# Editing a nanobody against a Paraglaciecola transcriptional regulator

Target sequence: MHLRTRKVIRKPEIKALTGLSNTSYFEQINKGLTVPFFSIGARAVAVYEDEITTVTTARAAGKSDDELREIVKALIKLREQSANDLFKHLAA

Starting nanobody: QVQLAESGGGLVQAGGSLRLSCAASGRTDDILAMGWFRQAPGKERDFVAGITVELSTTYYADSVKGRFTITRDNYKNTLYLQMDSLKPEDTAVYYCKGLLLNRVTGRLYTVWGQGTLVTVSS

The target was a transcriptional regulator from Paraglaciecola, or possibly one domain of it. The starting nanobody lay against its C-terminal helical stretch, covering Ala83, Leu86, Phe87 and Leu90, and also reached target Arg4, Phe38 and Tyr48. All structures and binding effects here were computed, not measured.

Both chains are numbered sequentially, with no antibody scheme. Every edit was in the nanobody, and each candidate was compared with its parent, the best design up to that point.

## 1. Glu54Asn, Leu99Ile

Glu54Asn with Leu99Ile gave a predicted loss. In the parent, Glu54 in CDR2 formed a salt bridge with target Arg4 and a hydrogen bond to Tyr48, while Leu99 in CDR3 lay against target Leu86, His89 and Leu90. The candidate could not be placed reliably, so the effects of removing the charge and shifting the branch point remained unclear.

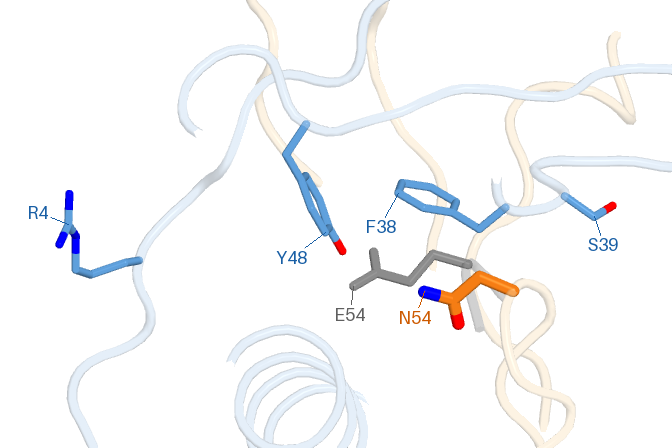
Glu54Asn near target Arg4 and Tyr48, with the old side chain gray, the new one orange and target residues blue. Throughout, dashed lines are the polar contacts of just the one model drawn; the description keeps to bonds found in a majority of the models.

## 2. Tyr59Phe, Gly106His

Tyr59Phe and Gly106His left predicted affinity about level. In CDR2, Phe59 lost the tyrosine's hydrogen bonds to target Ala83 and Asn84 but rested against both and against Phe87. His106 in CDR3 reached target His2. The hydroxyl appeared dispensable, unless the new contact compensated.

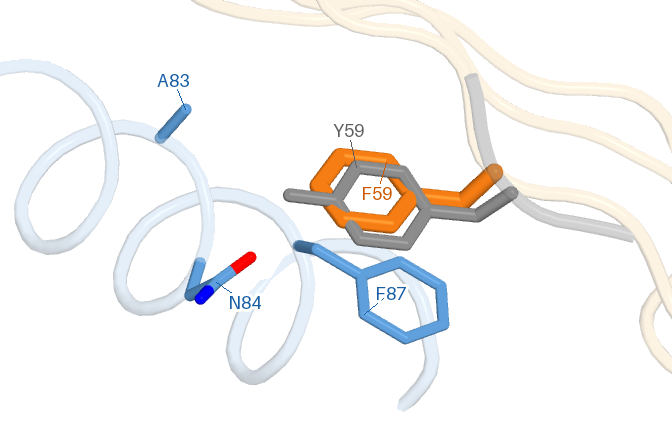
Tyr59Phe beside target Ala83, Asn84 and Phe87.

## 3. Leu32Met, Ile51Leu, Lys97Arg, Leu99Met

The candidate with Leu32Met, Ile51Leu, Lys97Arg and Leu99Met scored below the parent. Leu32 in CDR1 had touched target Arg4 and Leu86, and Lys97 in CDR3 had hydrogen-bonded to the backbone of target Leu90 and Ala92. Each edit was conservative, but no dependable complex emerged to explain the drop.

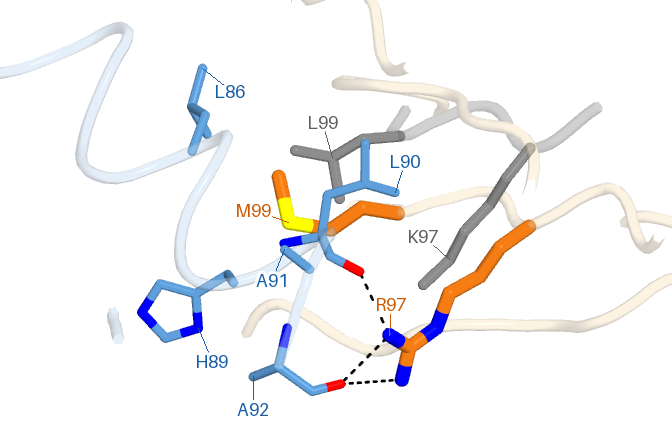
Lys97Arg and Leu99Met near target Leu86, His89, Leu90 and Ala92.

## 4. Leu32Gly, Val53Asn

Leu32Gly plus Val53Asn was expected to hurt. Glycine removed the side chain that met target Arg4 and Leu86, whereas Val53 in CDR2 had no lasting target contact. With the binding geometry uncertain, neither edit could be singled out.

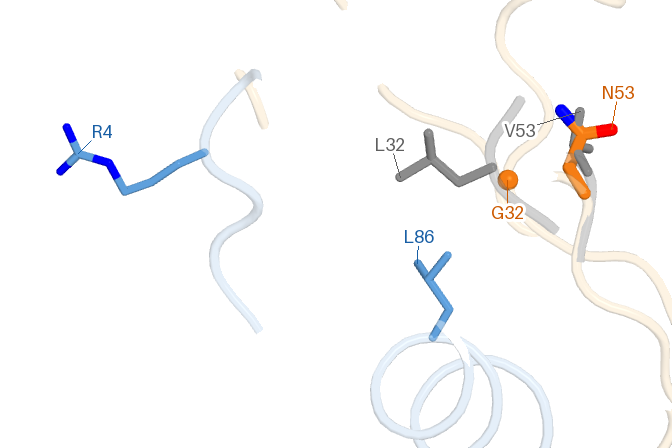
Leu32Gly and Val53Asn with target Arg4 and Leu86.

## 5. Met34Val, Leu99Trp

With Met34Val and Leu99Trp, predicted affinity was lower. Met34 in CDR1 had only grazed target Leu90, while Leu99 sat directly on the helix. Tryptophan may have been too bulky there, or valine may have altered the nanobody's core; the model was too uncertain to tell.

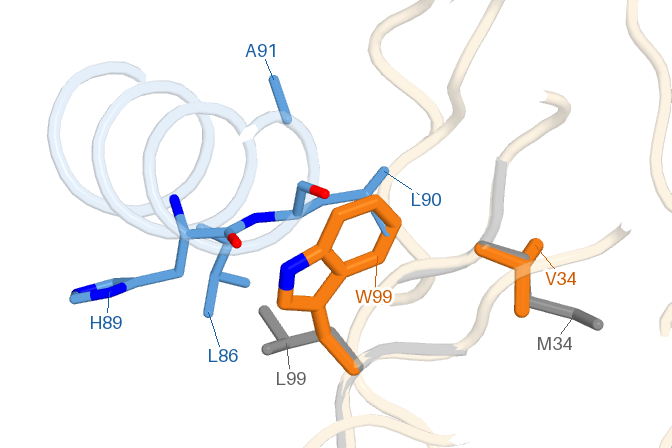
Leu99Trp and Met34Val overlaid on the parent's pose, near target Leu86, His89 and Leu90.

## 6. Gly50Ser, Tyr59Asn

Gly50Ser and Tyr59Asn produced a predicted loss. Serine added a polar group where Gly50 in CDR2 had brushed target Leu90, and asparagine replaced the ring against target Phe87. Either could have suited this nonpolar surface poorly, though no trustworthy structure showed it.

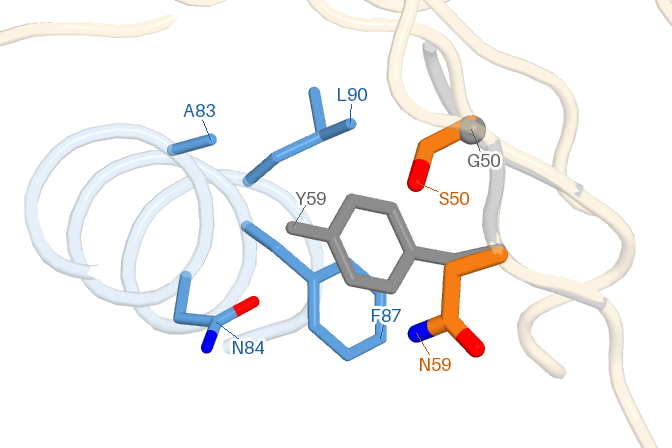
Tyr59Asn and Gly50Ser overlaid on the parent's pose, near target Asn84, Phe87 and Leu90.

## 7. Ala33Gly, Gly35Pro, Thr52Ala, Tyr59Lys

Together, Ala33Gly, Gly35Pro, Thr52Ala and Tyr59Lys scored below the parent. The edits trimmed Ala33, which met target Leu90, and Thr52, which met target Ala83 and Leu86. Proline might also have distorted the strand at the end of CDR1. The new contacts could not be established.

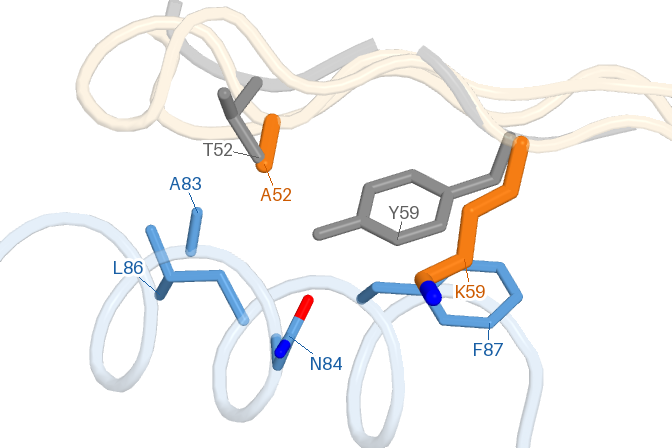
Tyr59Lys and Thr52Ala overlaid on the parent's pose, near target Ala83, Leu86 and Phe87.

## 8. Ala33Ile, Gly35Val, Leu99Tyr, Thr105Ile

Ala33Ile, Gly35Val, Leu99Tyr and Thr105Ile were expected to hurt as a set. Positions 33, 35 and 99 all bordered target Leu90 and all grew larger, while Thr105 in CDR3 had made no stable contact. Crowding was plausible, but the candidate's placement was unresolved.

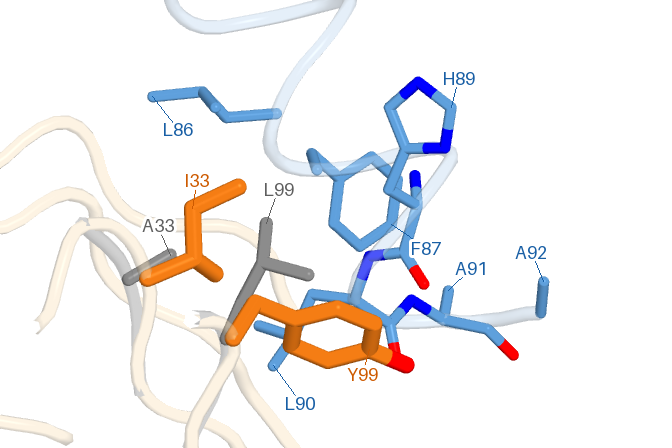
Leu99Tyr and Ala33Ile overlaid on the parent's pose, near target Leu86, His89 and Leu90.

## 9. Gly35Ala, Leu55Trp, Lys97Asp, Leu99Lys

Gly35Ala, Leu55Trp, Lys97Asp and Leu99Lys brought a large predicted loss. Leu55 in CDR2 had lain against target Phe38 and Arg79. Aspartate could not donate Lys97's hydrogen bonds to the target backbone, and Lys99 put a charge beside target leucines. Lacking a credible complex, these remained only possible causes.

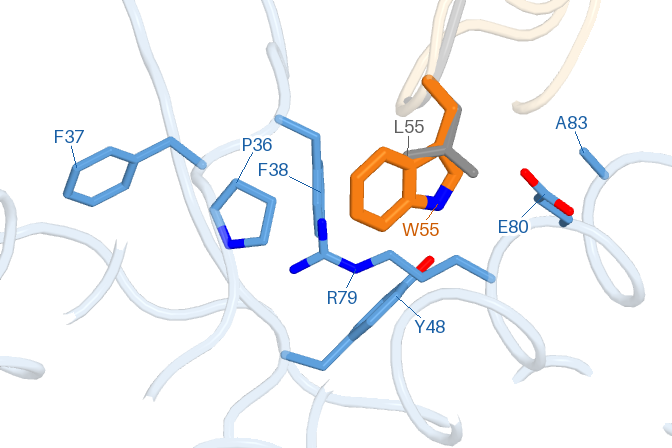
Leu55Trp overlaid on the parent's pose, near target Phe38, Tyr48 and Arg79.

## 10. Tyr59Glu, Gly106Arg

Tyr59Glu with Gly106Arg scored about the same as the parent. Glu59 kept only the contact with target Phe87, and Arg106 reached target His2. Nanobody Phe47 left target Phe87, but Thr52 met it, and nanobody Phe37 and Leu32 reached target Leu90 and Leu3, respectively. This repacking may have offset the missing ring.

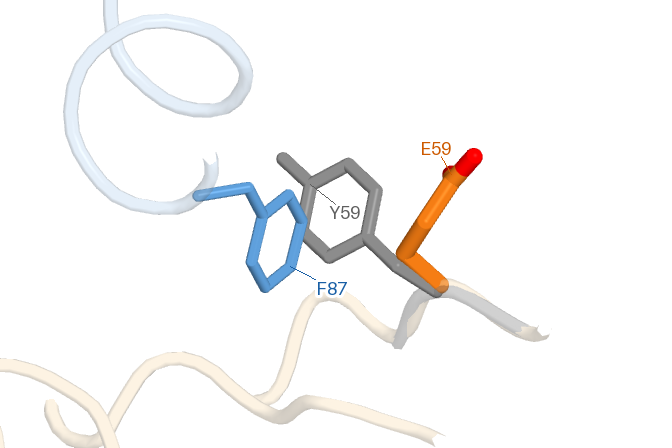
Tyr59Glu beside target Phe87, with the parent overlaid on the new pose.

## 11. Gly35Phe, Tyr59Leu

Predicted affinity was lower for Gly35Phe with Tyr59Leu. Leucine gave up the hydrogen bonds at 59, but so had both candidates that held level. Suspicion therefore fell on the large ring replacing Gly35 near target Leu90, although the modelled arrangement was unreliable.

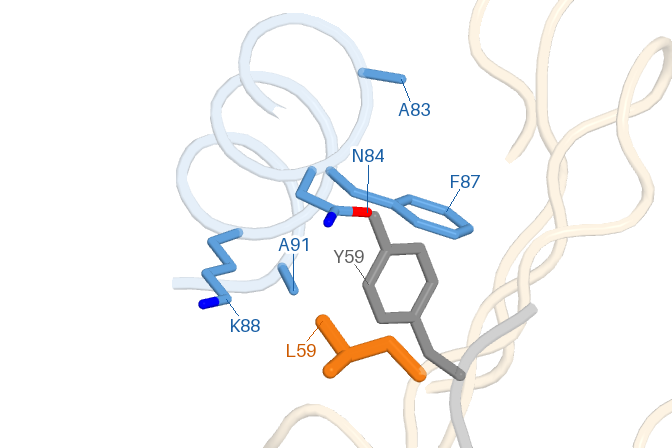
Tyr59Leu near target Ala83, Asn84 and Phe87.

## 12. Leu32Gln, Lys97Ile

Leu32Gln and Lys97Ile came out as a predicted loss. Glutamine made the contact with target Leu86 more polar, and isoleucine removed the amine that bonded to the target's terminal backbone. No firm structure was obtained, but losing that donor seemed a reasonable explanation.

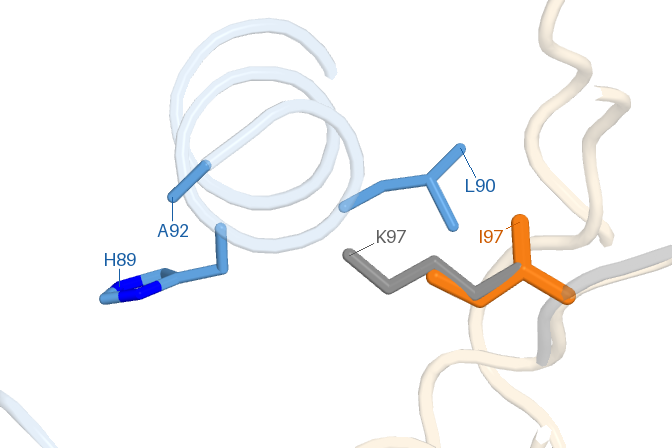
Lys97Ile overlaid on the parent's pose, near target His89, Leu90 and Ala92.

## 13. Glu54Pro, Leu55Pro

Glu54Pro and Leu55Pro made no clear predicted difference. The salt bridge to target Arg4 and the hydrogen bond to Tyr48 disappeared. Instead, Pro54 met target Ile40, Pro55 met target Phe38 and Tyr48, and nanobody Leu108 reached target Leu3. Nonpolar packing apparently could substitute for the polar bonds here.

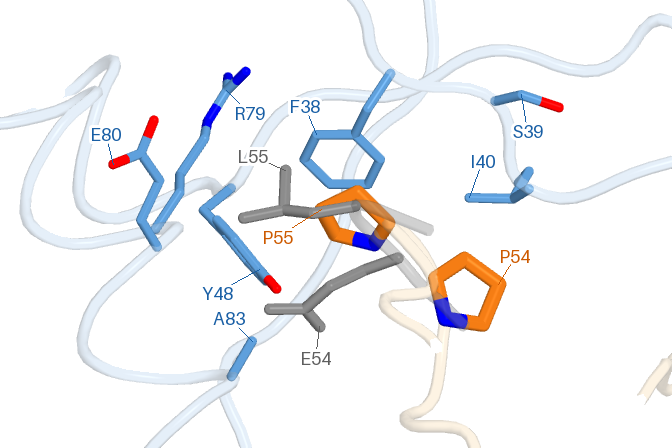
Glu54Pro and Leu55Pro beside target Phe38, Ile40 and Tyr48.

## 14. Thr52Leu, Leu55Val, Thr57Arg, Leu101Arg

Thr52Leu, Leu55Val, Thr57Arg and Leu101Arg gave a predicted gain, and all four were carried forward. Arg57 in CDR2 kept the threonine's contact with target Ala83 and added a salt bridge to Glu80. In CDR3, Leu101 had only skimmed target Arg4, whereas Arg101 lay against target Leu3 and hydrogen-bonded to Thr5.

Leu52 still met target Ala83 and Leu86, while Val55 kept target Phe38 but lost Arg79. Nanobody Tyr59 lost its hydrogen bonds to target Asn84. The long arginines, reaching polar partners at the rim, were plausible contributors, though neither was tested alone.

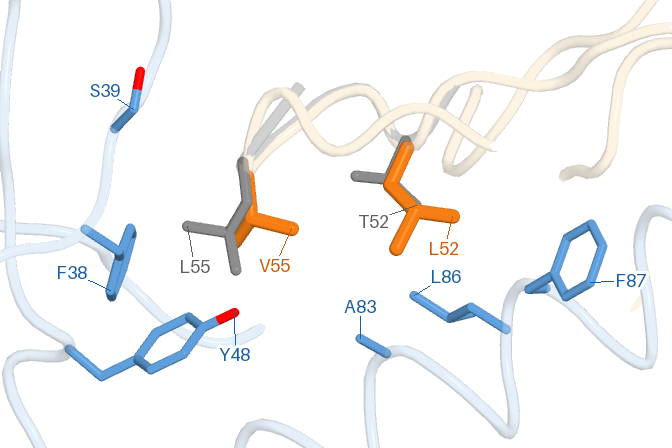
Leu55Val and Thr52Leu near target Phe38, Ala83 and Leu86, with the parent overlaid on the new pose.

## 15. Leu52Thr, Val55Gln

Leu52Thr with Val55Gln scored above the parent and replaced it. Gln55 kept target Phe38, regained Arg79 and hydrogen-bonded to that residue's backbone, which valine's side chain could not do. The restored Thr52 touched only target Ala83.

Nanobody Glu54 and Tyr59 recovered hydrogen bonds to target Tyr48 and Asn84, respectively. Arg57 now rested against target Glu80 without the salt bridge, suggesting that the ion pair was not essential.

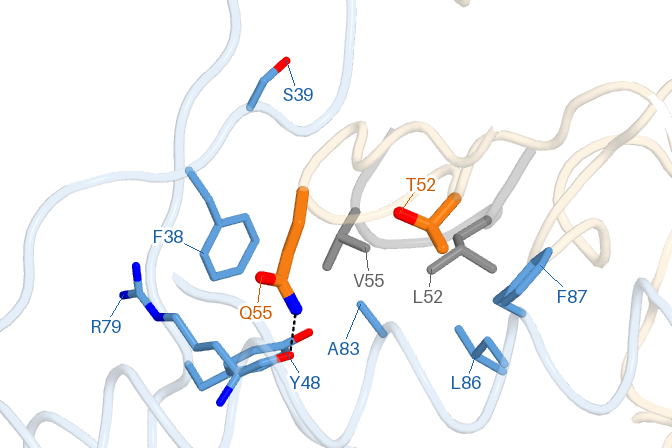
Val55Gln and Leu52Thr near target Phe38, Arg79 and Ala83.

## 16. Gly35Val, Glu54Ser, Leu99Pro, Arg101Leu

With Gly35Val, Glu54Ser, Leu99Pro and Arg101Leu, predicted affinity was far lower. Serine might have fallen short of target Tyr48, and proline replaced the leucine on target Leu86 and His89. Arg101 had only lightly touched target Leu3 and Thr5 in this parent. The complex was poorly defined, but once again a loss accompanied the replacement of Gly35.

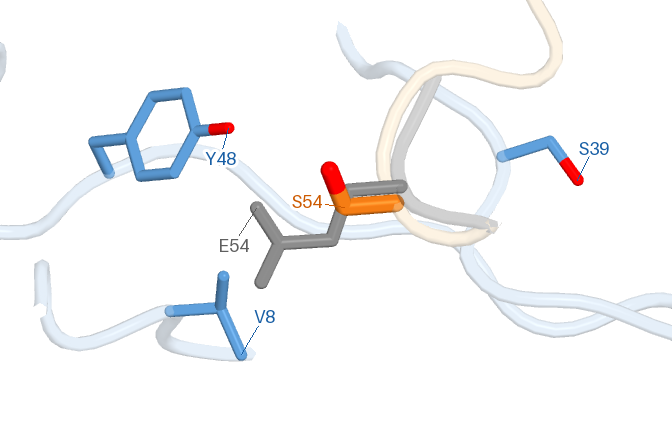
Glu54Ser overlaid on the parent's pose, near target Val8, Ser39 and Tyr48.

## 17. Leu32Gly, Tyr59Leu, Lys97Arg, Leu99Tyr

The combination of Leu32Gly, Tyr59Leu, Lys97Arg and Leu99Tyr scored level with the parent, which was retained. Arg97 preserved the hydrogen bonds to the backbone of target Leu90 and Ala92, and Tyr99 covered target Leu86, His89 and Leu90. Leu59 kept only target Phe87, and Gly32 made just glancing contact.

Each edit had appeared in an earlier losing candidate. Those losses may therefore have depended on the accompanying edits or the older parent.

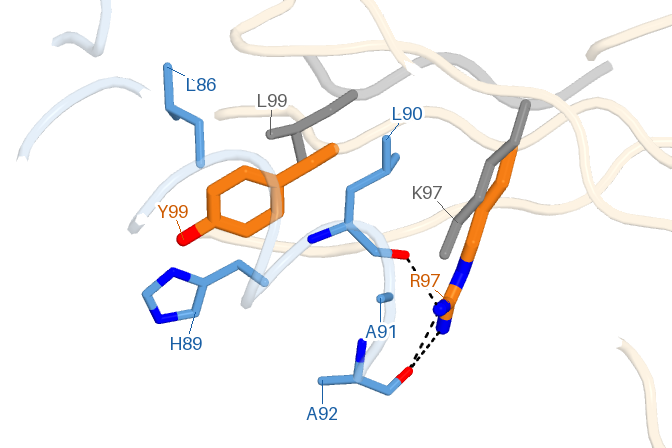
Leu99Tyr and Lys97Arg beside target Leu86, His89, Leu90 and Ala92.

## 18. Asp29Ser, Glu54Asp

Asp29Ser with Glu54Asp was expected to help, and both were kept. Position 29 in CDR1 had no persistent target contact before or after. Asp54, like the longer glutamate, lay against target Tyr48 and hydrogen-bonded to it. Nanobody Arg101 gained packing against target Thr5, but such small changes did not clearly explain the gain.

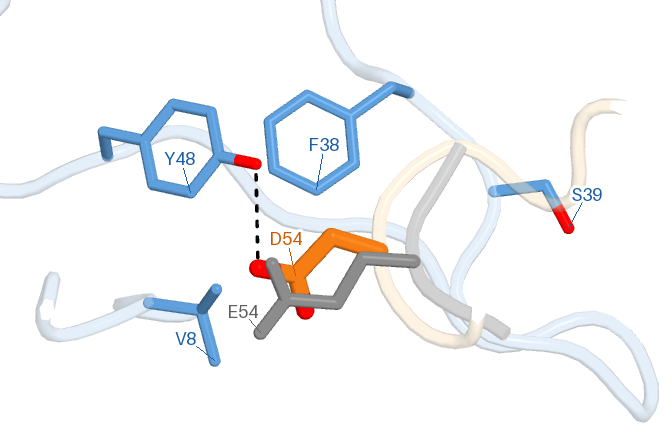
Glu54Asp near target Phe38, Ser39 and Tyr48.

## The resulting design

Best design overall: QVQLAESGGGLVQAGGSLRLSCAASGRTSDILAMGWFRQAPGKERDFVAGITVDQSRTYYADSVKGRFTITRDNYKNTLYLQMDSLKPEDTAVYYCKGLLRNRVTGRLYTVWGQGTLVTVSS

This design carried Asp29Ser, Glu54Asp, Leu55Gln, Thr57Arg and Leu101Arg. Its predicted affinity was far higher than that of the start, with moderate confidence in the modelled interface. Nanobody Gln55 and Ser56 also formed backbone hydrogen bonds with target Ser39, and framework Asn74 touched target Gly41.

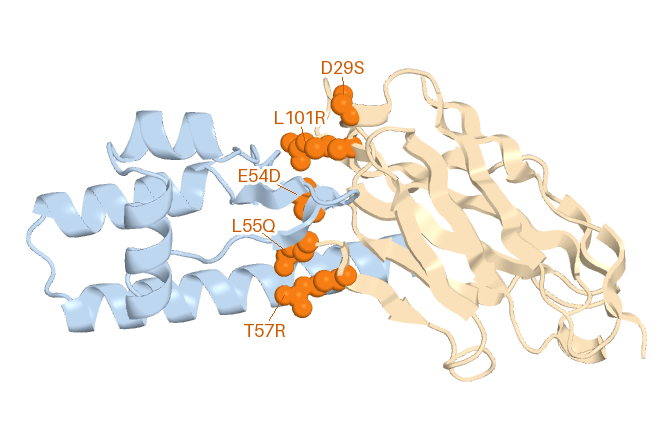
The final complex, with the target pale blue, the nanobody pale orange and side chains that differ from the start as orange spheres.

## What the predictions favored

The predictions favored nonpolar cover for target Leu86, Phe87, Leu90 and Ala91, supplied by nanobody Leu32, Ala33, Phe37, Phe47, Tyr59 and Leu99. Position 59 tolerated phenylalanine, glutamate or leucine in some combinations, each still touching target Phe87. Position 99 accepted tyrosine in one. At 97, lysine or arginine supplied a long, positive hydrogen-bond donor for the target's terminal backbone.

Around that core, the gains came with polar side chains: aspartate at 54 for target Tyr48, glutamine at 55 for target Phe38 and Arg79, arginine at 57 for target Glu80 and Ala83, and arginine at 101 for target Leu3 through Thr5. Salt bridges seemed optional, since none remained in the final model.

The predictions argued against replacing Gly35 near target Leu90, as every such candidate scored lower. Changing Ala33 or removing the positive donor at 97 also appeared only in predicted losses. Because all edits came in groups, these preferences were inferences from patterns, not isolated effects.